# Recognizing the Helical Face of an Acyl Carrier Protein

A surface that mixes charge with hydrocarbon poses a double problem. A binder must cover the nonpolar patches while replacing the water it strips from charged side chains and exposed backbone. This site, on an acyl carrier protein from Candidatus Binatus sp., sets glutamates and a lysine beside a phenylalanine, on helices bordered by loops. The binder is an antibody Fv. All structures and binding outcomes here are computer predictions, not measurements.

Target sequence: MTNEAILEKVRSIVAEVSEVEVARVTLESSPTNLEEWDSLAQVNIVLSLEQEFGHQFSPEQIERMVSVEKILEVLTERPA

Starting design: VH: EVQLQQSGAELVKPGASVKISCKASGYTFTSYLMNWVKQSRGKSLEWIGYINPANGNTNYNQRFKGKATLTVDKSSSTAYIQLNSLTSEDSAVYYCARVLEPLNFGLAYWGQGTSVTVSS VL: DIVMTQTTSSLSASLGDRVTISCRASQDIYGDLNWYQQKPDGTVKLLLYYADELFSGVPSRFSGSGSGTDYSLTISNLEPEDIATYYCQQSFMLPRTFGGGTKLEIK

Structure prediction before any mutation:
């Protein structure tokens, strides 16, 4: 339940920033298979995720945020 | 036990500023977002914004940008809201509220509220 | 902004009754909905999060349901301490937004 809610937030942010319908955003979505997810969208996705979750990501974490699935891994891996 | 203790009621004149404190205890202050909520007399609750006590980063409801400033003092485990250029529309009860978990944004613990009355 | 609507602003019921309070979101919030109780003295408490999860210490006579845009809070076997105003709130998107509240009175 908690991971599902986090997934829906991530999908919504990616869809909003990339200006696509949320249905097009899947766990496998990435800049390589969703062309609207360009370098500007990537920056804005990271910023929006930081705002939504109230977190600041390290450069190493940002480098790993290369798909919806990888974003979820970054969000859920840390102990508080 | 988590406790949020707010400063006392304020009676102020239009144009003034006030700063409300919210002292946290019973948990690690820097591990949870702190939120602020406004309630005007007879009205619903309005979310003002959050502050991350670990780094001071904030997010404001657009309606309160320029009106409210959120800050923290990590050494005293205290969060603050400053309200500027007060008008009668700012008369309300202001609450601080802590999120349930770092990734669960339900407001699990609430301060007792601080009444601000702006009168001419 | 996501608009949260509680159509019923006040409600009267008898002790022991079952009461349901409705809340509608202006868009899908994927179950990321919280319920709060505000007592007449102004004290606010979390009742439920993620639409149907009971917060610690909340009596089991409180329950939640719903999905998509339509959610509800059910209070079974009303007790005198349930005199309060009940607010729904979405935490799916920023800014967080509350419903208008439903005031419960026991007659």
């Amino acid at each position: 339940m908690t991971n599902e809610a986090i997934l829906e937030k991530v999908r919504s942010i990616v869809a909003e920033v990339s200006e696509v319908e949320v249905a097009r955003v899947t766990l496998e979505s990435s800049p390589t298979n969703l062309e609207e997810w360009d370098s500007l969208a990537q920056v804005n996705i990271v910023l929006s995720l930081e705002q939504e979750f109230g977190h600041q990501f390290s450069p190493e974490q940002i480098e790993r945020m290369v798909s919806v699935e990888k974003i979820l891994e970054v969000l859920t891996e840390r102990p508080a | 036990e988590v406790q949020l203790q707010q400063s006392g009621a304020e009676l102020v004149k239009p144009g003034a500023s006030v700063k409300i404190s919210c002292k946290a205890s019973g948990y690690t202050f820097t591990s949870y977002l702190m939120n602020w909520v406004k309630q005007s007399r007879g009205k619903s609750l309005e979310w003002i914004g959050y502050i991350n006590p670990a780094n001071g980063n904030t997010n404001y409801n657009q309606r309160f940008k320029g009106k409210a400033t959120l800050t923290v003092d990590k050494s005293s485990s205290t969060a603050y809201i400053q309200l500027n250029s007060l008008t009668s529309e700012d008369s309300a009860v202001y609450y601080c509220a802590r999120v349930l978990e770092p990734l669960n944004f339900g407001l699990a613990y609430w301060g007792q509220g601080t009444s601000v009355t702006v009168s001419s | 902004d996501i608009v949260m609507t509680q159509t019923t602003s006040s409600l009267s019921a008898s002790l022991g009754d079952r009461v349901t309070i409705s809340c509608r979101a202006s868009q899908d919030i994927y179950g990321d909905l919280n319920w709060y109780q505000q007592k007449p003295d102004g004290t606010v408490k979390l009742l439920l999060y993620y639409a149907d999860e009971l917060f610690s210490g909340v009596p089991s006579r409180f329950s939640g349901s719903g999905s998509g845009t339509d959610y509800s809070l059910t209070i079974s076997n009303l007790e005198p301490e349930d005199i309060a105003t009940y607010y729904c709130q979405q935490s799916f998107m920023l800014p967080r937004t509350f419903g208008g509240g439903t005031k419960l009175e026991i007659k």

Residues are numbered sequentially along each chain, not by an antibody convention. Binder residues are marked heavy-chain or light-chain; unmarked ones belong to the target. Each step alters the best design so far, the incumbent.

At the outset, the heavy-chain CDR-H2 loop hydrogen-bonds to Gln51 and the Gly54 backbone, while CDR-H3 covers Phe53. Light-chain Asp32 forms a salt bridge with Lys9, and light-chain Arg96 forms one with Glu52.

## The rim of the site

The first step combines heavy-chain N55Y with light-chain L94N. The asparagine grazes Gln56, and the leucine rests against Gln51. What the pair produces in the model is much weaker binding. No reliable placement emerges, so new contacts cannot be read. Lost nonpolar cover or added bulk could be responsible.

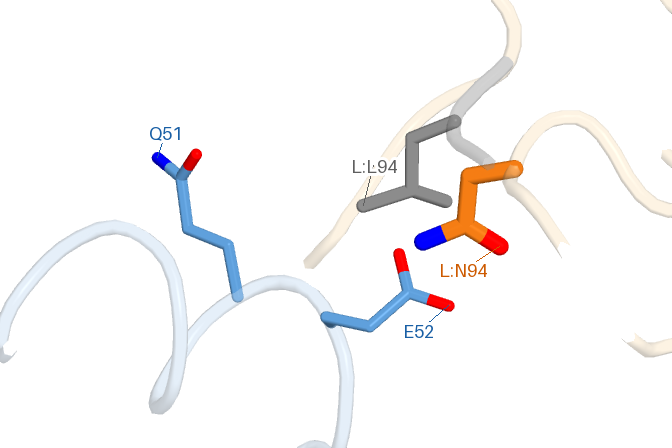
Light-chain L94N beside Gln51 and Glu52, with the old side chain gray, the new one orange and target residues blue, as in all close-ups. Dashes in these pictures mark polar contacts in a single prediction; the description keeps to bonds found in a majority of the models.

Next come heavy-chain P102S, where proline brushes Phe53 and Ala80, and light-chain Y30E, where tyrosine lies against Glu8. The prediction: a far worse binder. Again the model cannot settle on a complex. A carboxylate facing Glu8 would plausibly be repelled, though the serine may contribute too.

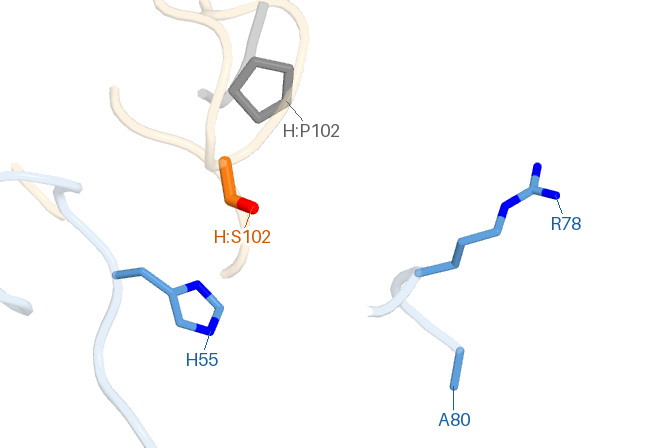
Heavy-chain P102S with His55, Arg78 and Ala80.

Light-chain Y30F/Y50V replaces the tyrosines touching Glu8 and Ala5, respectively. This variant looks, computationally, like a better binder than the starting design and becomes the incumbent. The phenylalanine stays against Glu8, suggesting that the hydroxyl is dispensable, while the valine only skims Met1. Heavy-chain Asn55 gains a hydrogen bond to Gln56, although heavy-chain Phe105 leaves Lys9 and light-chain Phe92 leaves Ser12. A smaller light-chain residue 50 may let the Fv settle differently, but neither substitution is isolated.

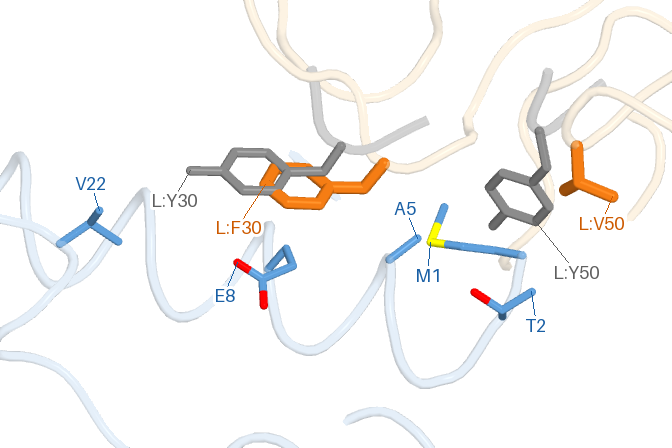
Light-chain Y30F/Y50V with Met1, Thr2, Ala5 and Glu8.

## Phe53 and the adjoining loop

Heavy-chain F105M changes a ring pressed against Phe53, and light-chain S91R changes a residue whose backbone hydrogen-bonds to Lys9. The expected result is much weaker binding. Both contacts survive, so they do not explain the drop. Possibly arginine crowds positive charge near Lys9, or flexible methionine fits less well than a ring.

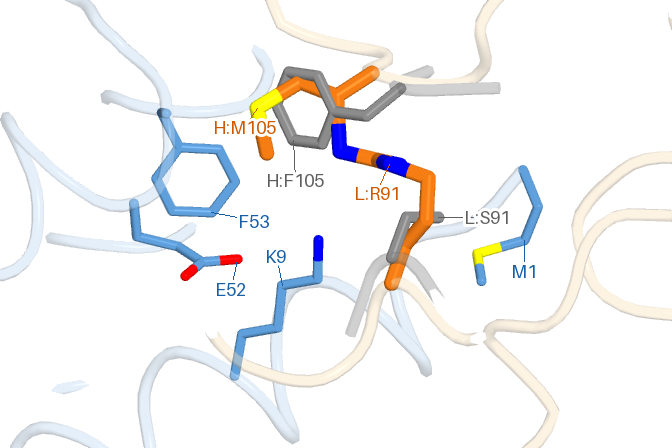
Heavy-chain F105M and light-chain S91R with Met1, Lys9, Glu52 and Phe53.

Heavy-chain N59L/L103V alters an asparagine hydrogen-bonded to Gln51 and a leucine nestled against Ile6 and Phe53. The model's verdict: a far worse binder. The new leucine touches Gln51 without bonding, the valine scarcely reaches Phe53 and Leu75, and heavy-chain Asn55 loses its bond to Gln56. Valine is probably too short for this hydrophobic patch, though the polar losses confound that reading.

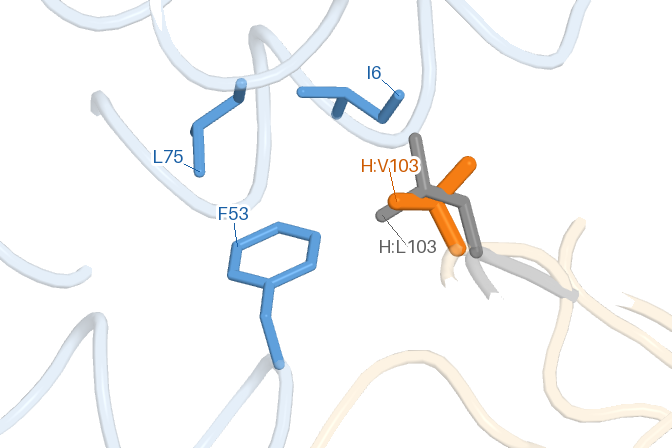
Heavy-chain L103V with Ile6, Phe53 and Leu75.

Heavy-chain N57Y enlarges a residue that grazes Gln56, while light-chain F30Y restores the hydroxyl to the ring against Glu8. The variant is predicted to bind less well than the incumbent. Heavy-chain Tyr57 spreads over Glu50, Gly54 and Gln56, light-chain Tyr30 stays on Glu8, and light-chain Phe92 regains Ser12. However, heavy-chain Asn55 and Asn59 lose their hydrogen bonds. The added surface apparently fails to repay the disruption.

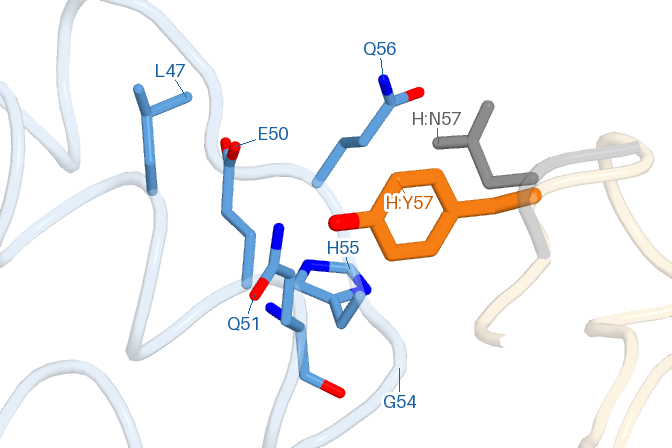
Heavy-chain N57Y with Glu50, Gln51, Gly54 and Gln56.

Heavy-chain F105L and light-chain S91G revisit the ring on Phe53 and the backbone bond to Lys9. What they produce is weaker predicted binding. Glycine keeps the bond, but leucine makes only glancing contact with Glu52 and Phe53. Together with the methionine variant, this suggests that Phe53 prefers an aromatic partner, although light-chain residue 91 changes both times.

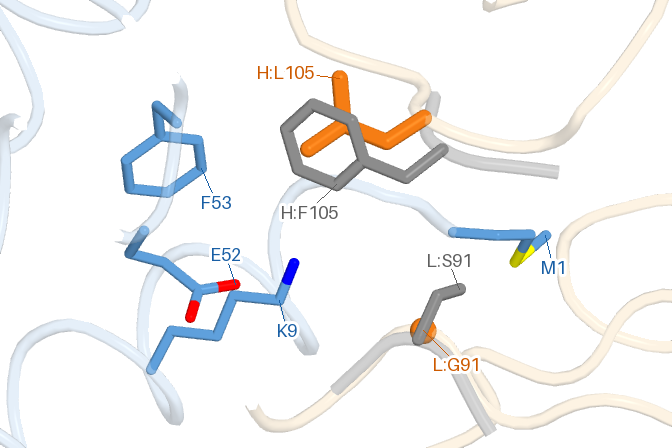
Heavy-chain F105L and light-chain S91G with Met1, Lys9, Glu52 and Phe53.

## The surfaces facing CDR-H3 and the light chain

Heavy-chain P102R and light-chain V50S replace residues in faint contact with Phe53 and Met1, respectively. The computed outcome: a better binder, and the new incumbent. Arginine hydrogen-bonds to the backbone of Leu75 and Glu77 and lies along Pro79, while serine bonds to the Met1 backbone. Carbonyls at a helix end often lack partners, which would suit a long, cationic donor. Both ends of the target chain are now engaged, and either may supply the gain.

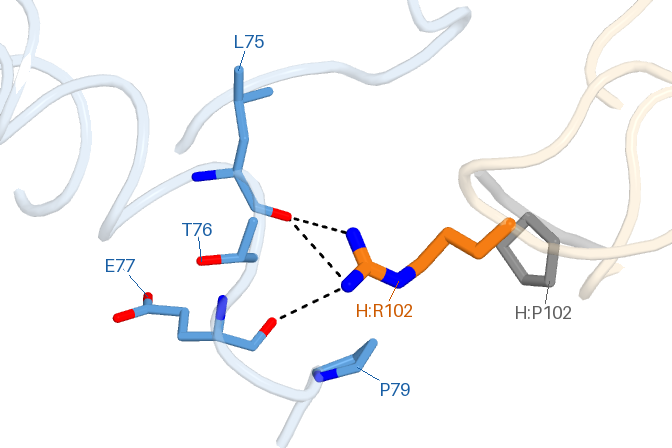
Heavy-chain P102R with Leu75, Thr76, Glu77 and Pro79.

Light-chain S91Y/F92G changes the serine whose backbone bonds to Lys9 and the ring covering Glu8 and Lys9. This variant looks like a much worse binder in the model, which finds no dependable arrangement for it. Moving the ring one position along may both crowd the interface and uncover the hydrocarbon stems of those charged residues.

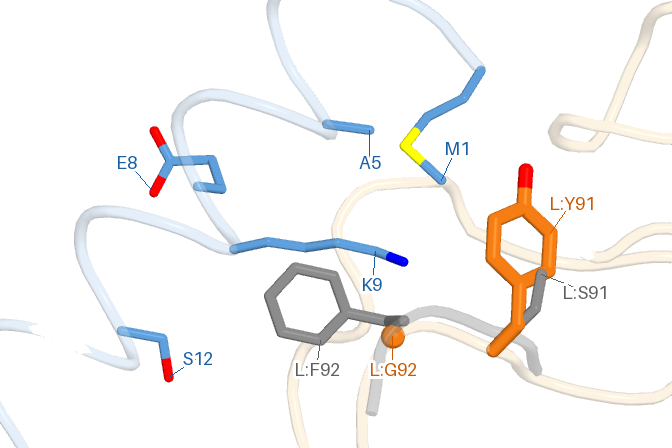
Light-chain S91Y/F92G, laid onto the earlier design's pose, with Ala5, Glu8, Lys9 and Ser12.

Heavy-chain E101G removes a glutamate with no persistent target contact, and light-chain S91T adds a methyl group to the residue bonded to Lys9. The pair yields tighter predicted binding, and both substitutions are carried forward. Glycine likewise makes no lasting contact, threonine keeps the backbone bond, and light-chain Asp32 now touches Met1. These contacts explain little. Shedding negative charge near an acidic target, or adjusting loop shape, might help.

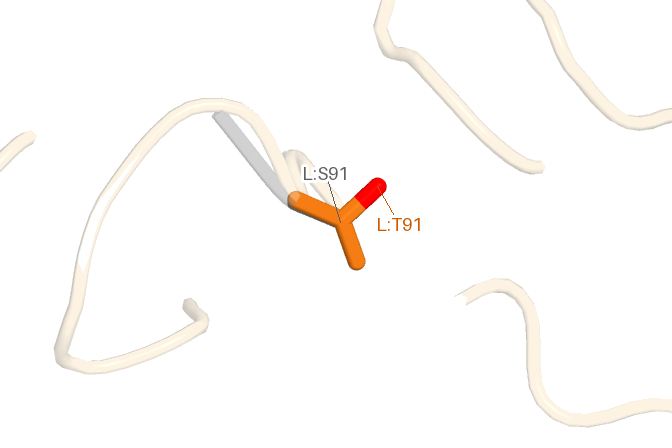
Light-chain S91T, with no target residue close enough to be drawn.

Light-chain S50W/F92I replaces the serine bonded to the Met1 backbone and the ring over Glu8 and Lys9. The forecast: a far worse binder. Isoleucine retains both neighbours, but tryptophan leans on Met1 without the hydrogen bond, and heavy-chain Phe105 and light-chain Asp32 lose touch with Met1. The bulky indole may displace the N-terminus, consistent with the earlier gains as this position shrinks.

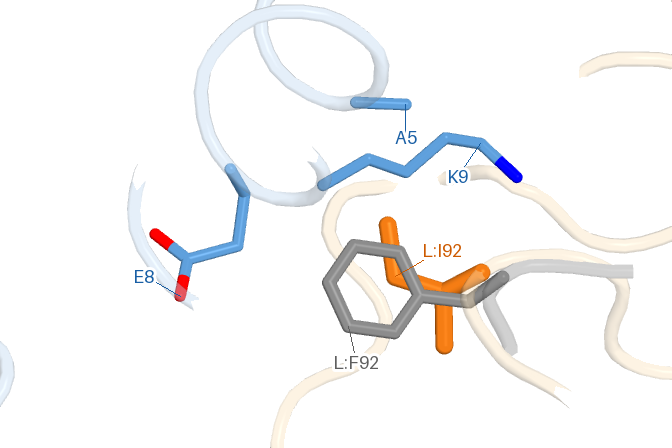
Light-chain F92I with Ala5, Glu8 and Lys9.

## Gln51, Glu52 and the flanking helices

Heavy-chain T58P/N59I alters a threonine that brushes Gln51 and the asparagine hydrogen-bonded to it. Modelled binding looks about the same, and the incumbent stays. Proline makes no steady contact, while isoleucine rests on Gln51. Light-chain Phe92 gains a backbone bond to Lys9, but light-chain Asp32 leaves Met1 and light-chain Leu94 leaves Glu52. The hydrogen bond to Gln51 from heavy-chain residue 59 thus seems replaceable, at least in this combination.

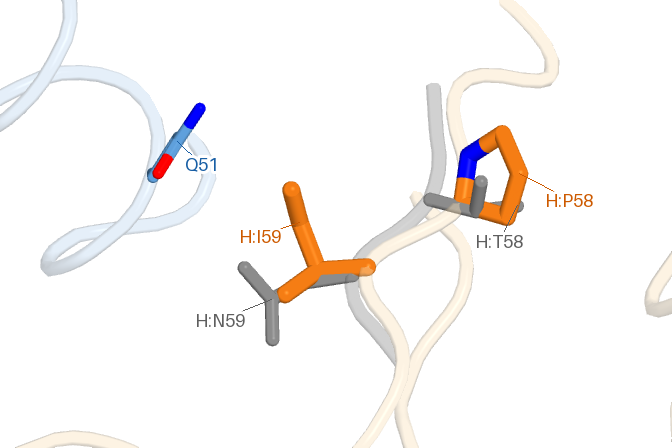
Heavy-chain T58P/N59I beside Gln51.

Heavy-chain N59I again replaces the asparagine bonded to Gln51, now with light-chain F30M at the ring against Glu8. What this pairing produces is much weaker predicted binding. Both new residues touch the same partners, and the Met1 and Glu52 contacts lapse as in the previous step. That comparison points to the methionine, perhaps a poor substitute for a flat ring, unless heavy-chain Pro58 compensates for the isoleucine in the earlier pairing.

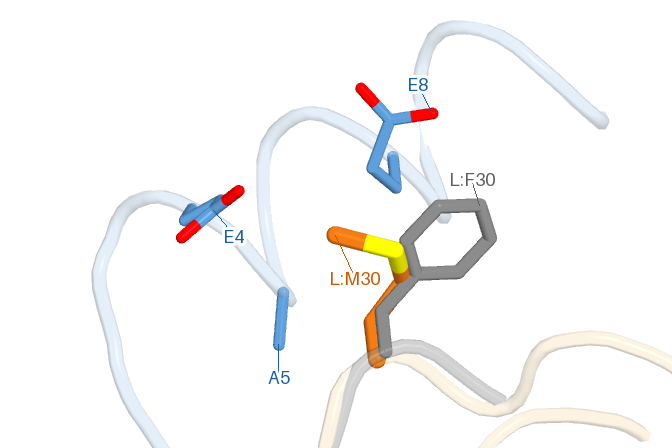
Light-chain F30M with Glu4, Ala5 and Glu8.

Heavy-chain L103Q changes the leucine against Phe53 and Thr76, and light-chain L94M changes the one against Gln51 and Glu52. The prediction: a much worse binder. Glutamine bonds to the Leu75 backbone, while heavy-chain Arg102 loses its hold on Leu75, Glu77 and Pro79. Methionine keeps only Glu52, and heavy-chain Tyr50 gains contact with Gln51. The glutamine seems to compete with the arginine while giving up hydrophobic cover.

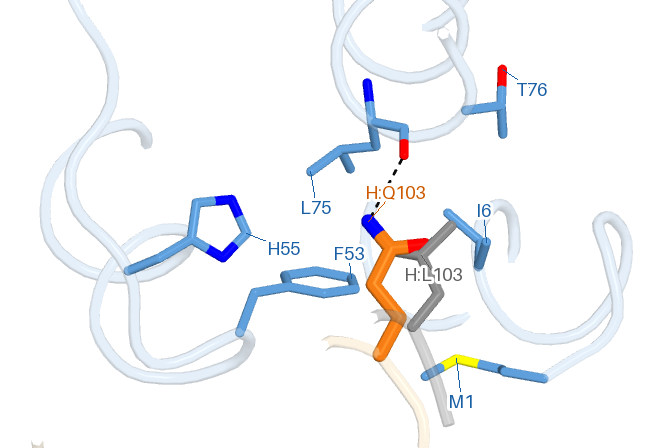
Heavy-chain L103Q with Ile6, Phe53, Leu75 and Thr76.

Light-chain T91S/L94W alters the threonine whose backbone bonds to Lys9 and the leucine against Gln51 and Glu52. The variant is expected to bind far less well than the incumbent. Tryptophan lies against Glu52 and bonds to its backbone, serine merely grazes Met1, and new contacts form with Met1, Thr2 and Ala5. Yet both salt bridges break, and light-chain Arg96 also loses the Glu52 backbone. Since serine coexists with these bridges in earlier designs, the tryptophan is the likelier cause.

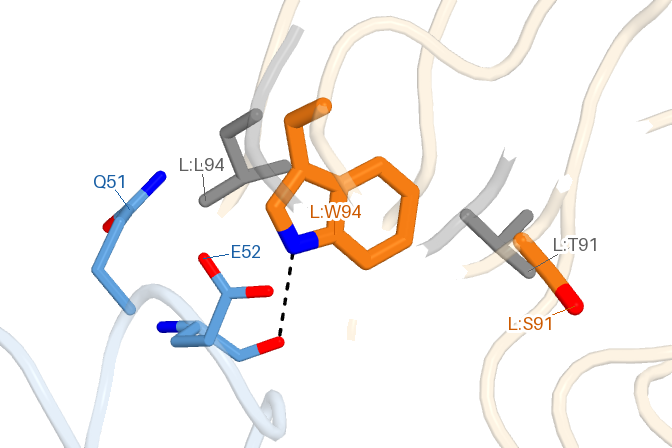
Light-chain T91S/L94W with Gln51 and Glu52.

## The assembled interface

The best design carries heavy-chain E101G/P102R and light-chain Y30F/Y50S/S91T. It is predicted to bind far better than the starting design, with a confidently modelled interface.

Final design: VH: EVQLQQSGAELVKPGASVKISCKASGYTFTSYLMNWVKQSRGKSLEWIGYINPANGNTNYNQRFKGKATLTVDKSSSTAYIQLNSLTSEDSAVYYCARVLGRLNFGLAYWGQGTSVTVSS VL: DIVMTQTTSSLSASLGDRVTISCRASQDIFGDLNWYQQKPDGTVKLLLYSADELFSGVPSRFSGSGSGTDYSLTISNLEPEDIATYYCQQTFMLPRTFGGGTKLEIK

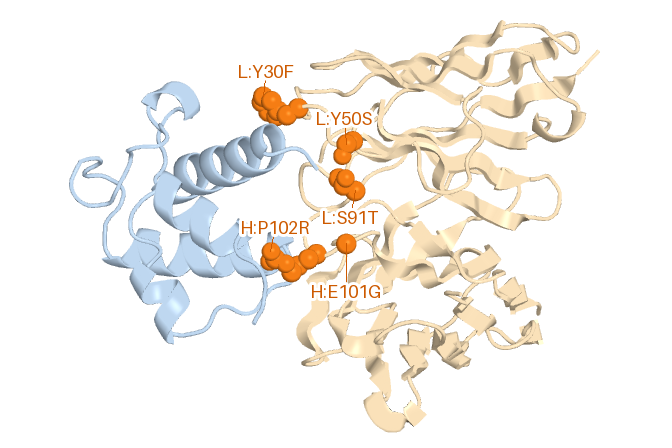
The whole final complex, with the target pale blue, the binder pale orange and the side chains that differ from the start as orange spheres.

Because the substitutions come in pairs, each preference is an inference. The predictions favor a hydrophobic centre, with heavy-chain Leu103 and Phe105 over Phe53, flanked by salt bridges from light-chain Asp32 to Lys9 and light-chain Arg96 to Glu52. They favor light-chain phenylalanines at 30 and 92 along the helix bearing Glu8 and Lys9, a small residue such as threonine at 91, and leucine at 94. At the target's ends they favor backbone hydrogen bonds, from light-chain Ser50 to Met1 and from heavy-chain Arg102 to Leu75 and Glu77, with glycine preceding that arginine. Polar CDR-H2 side chains suit Gln51, Gly54 and Gln56, though heavy-chain position 59 shows some latitude.

The predictions disfavor bulk at light-chain positions 50, 91 and 94, an acid facing Glu8, and shorter, polar or nonaromatic replacements for the residues covering Phe53. New contacts appear to be a poor bargain when they displace established hydrogen bonds and salt bridges.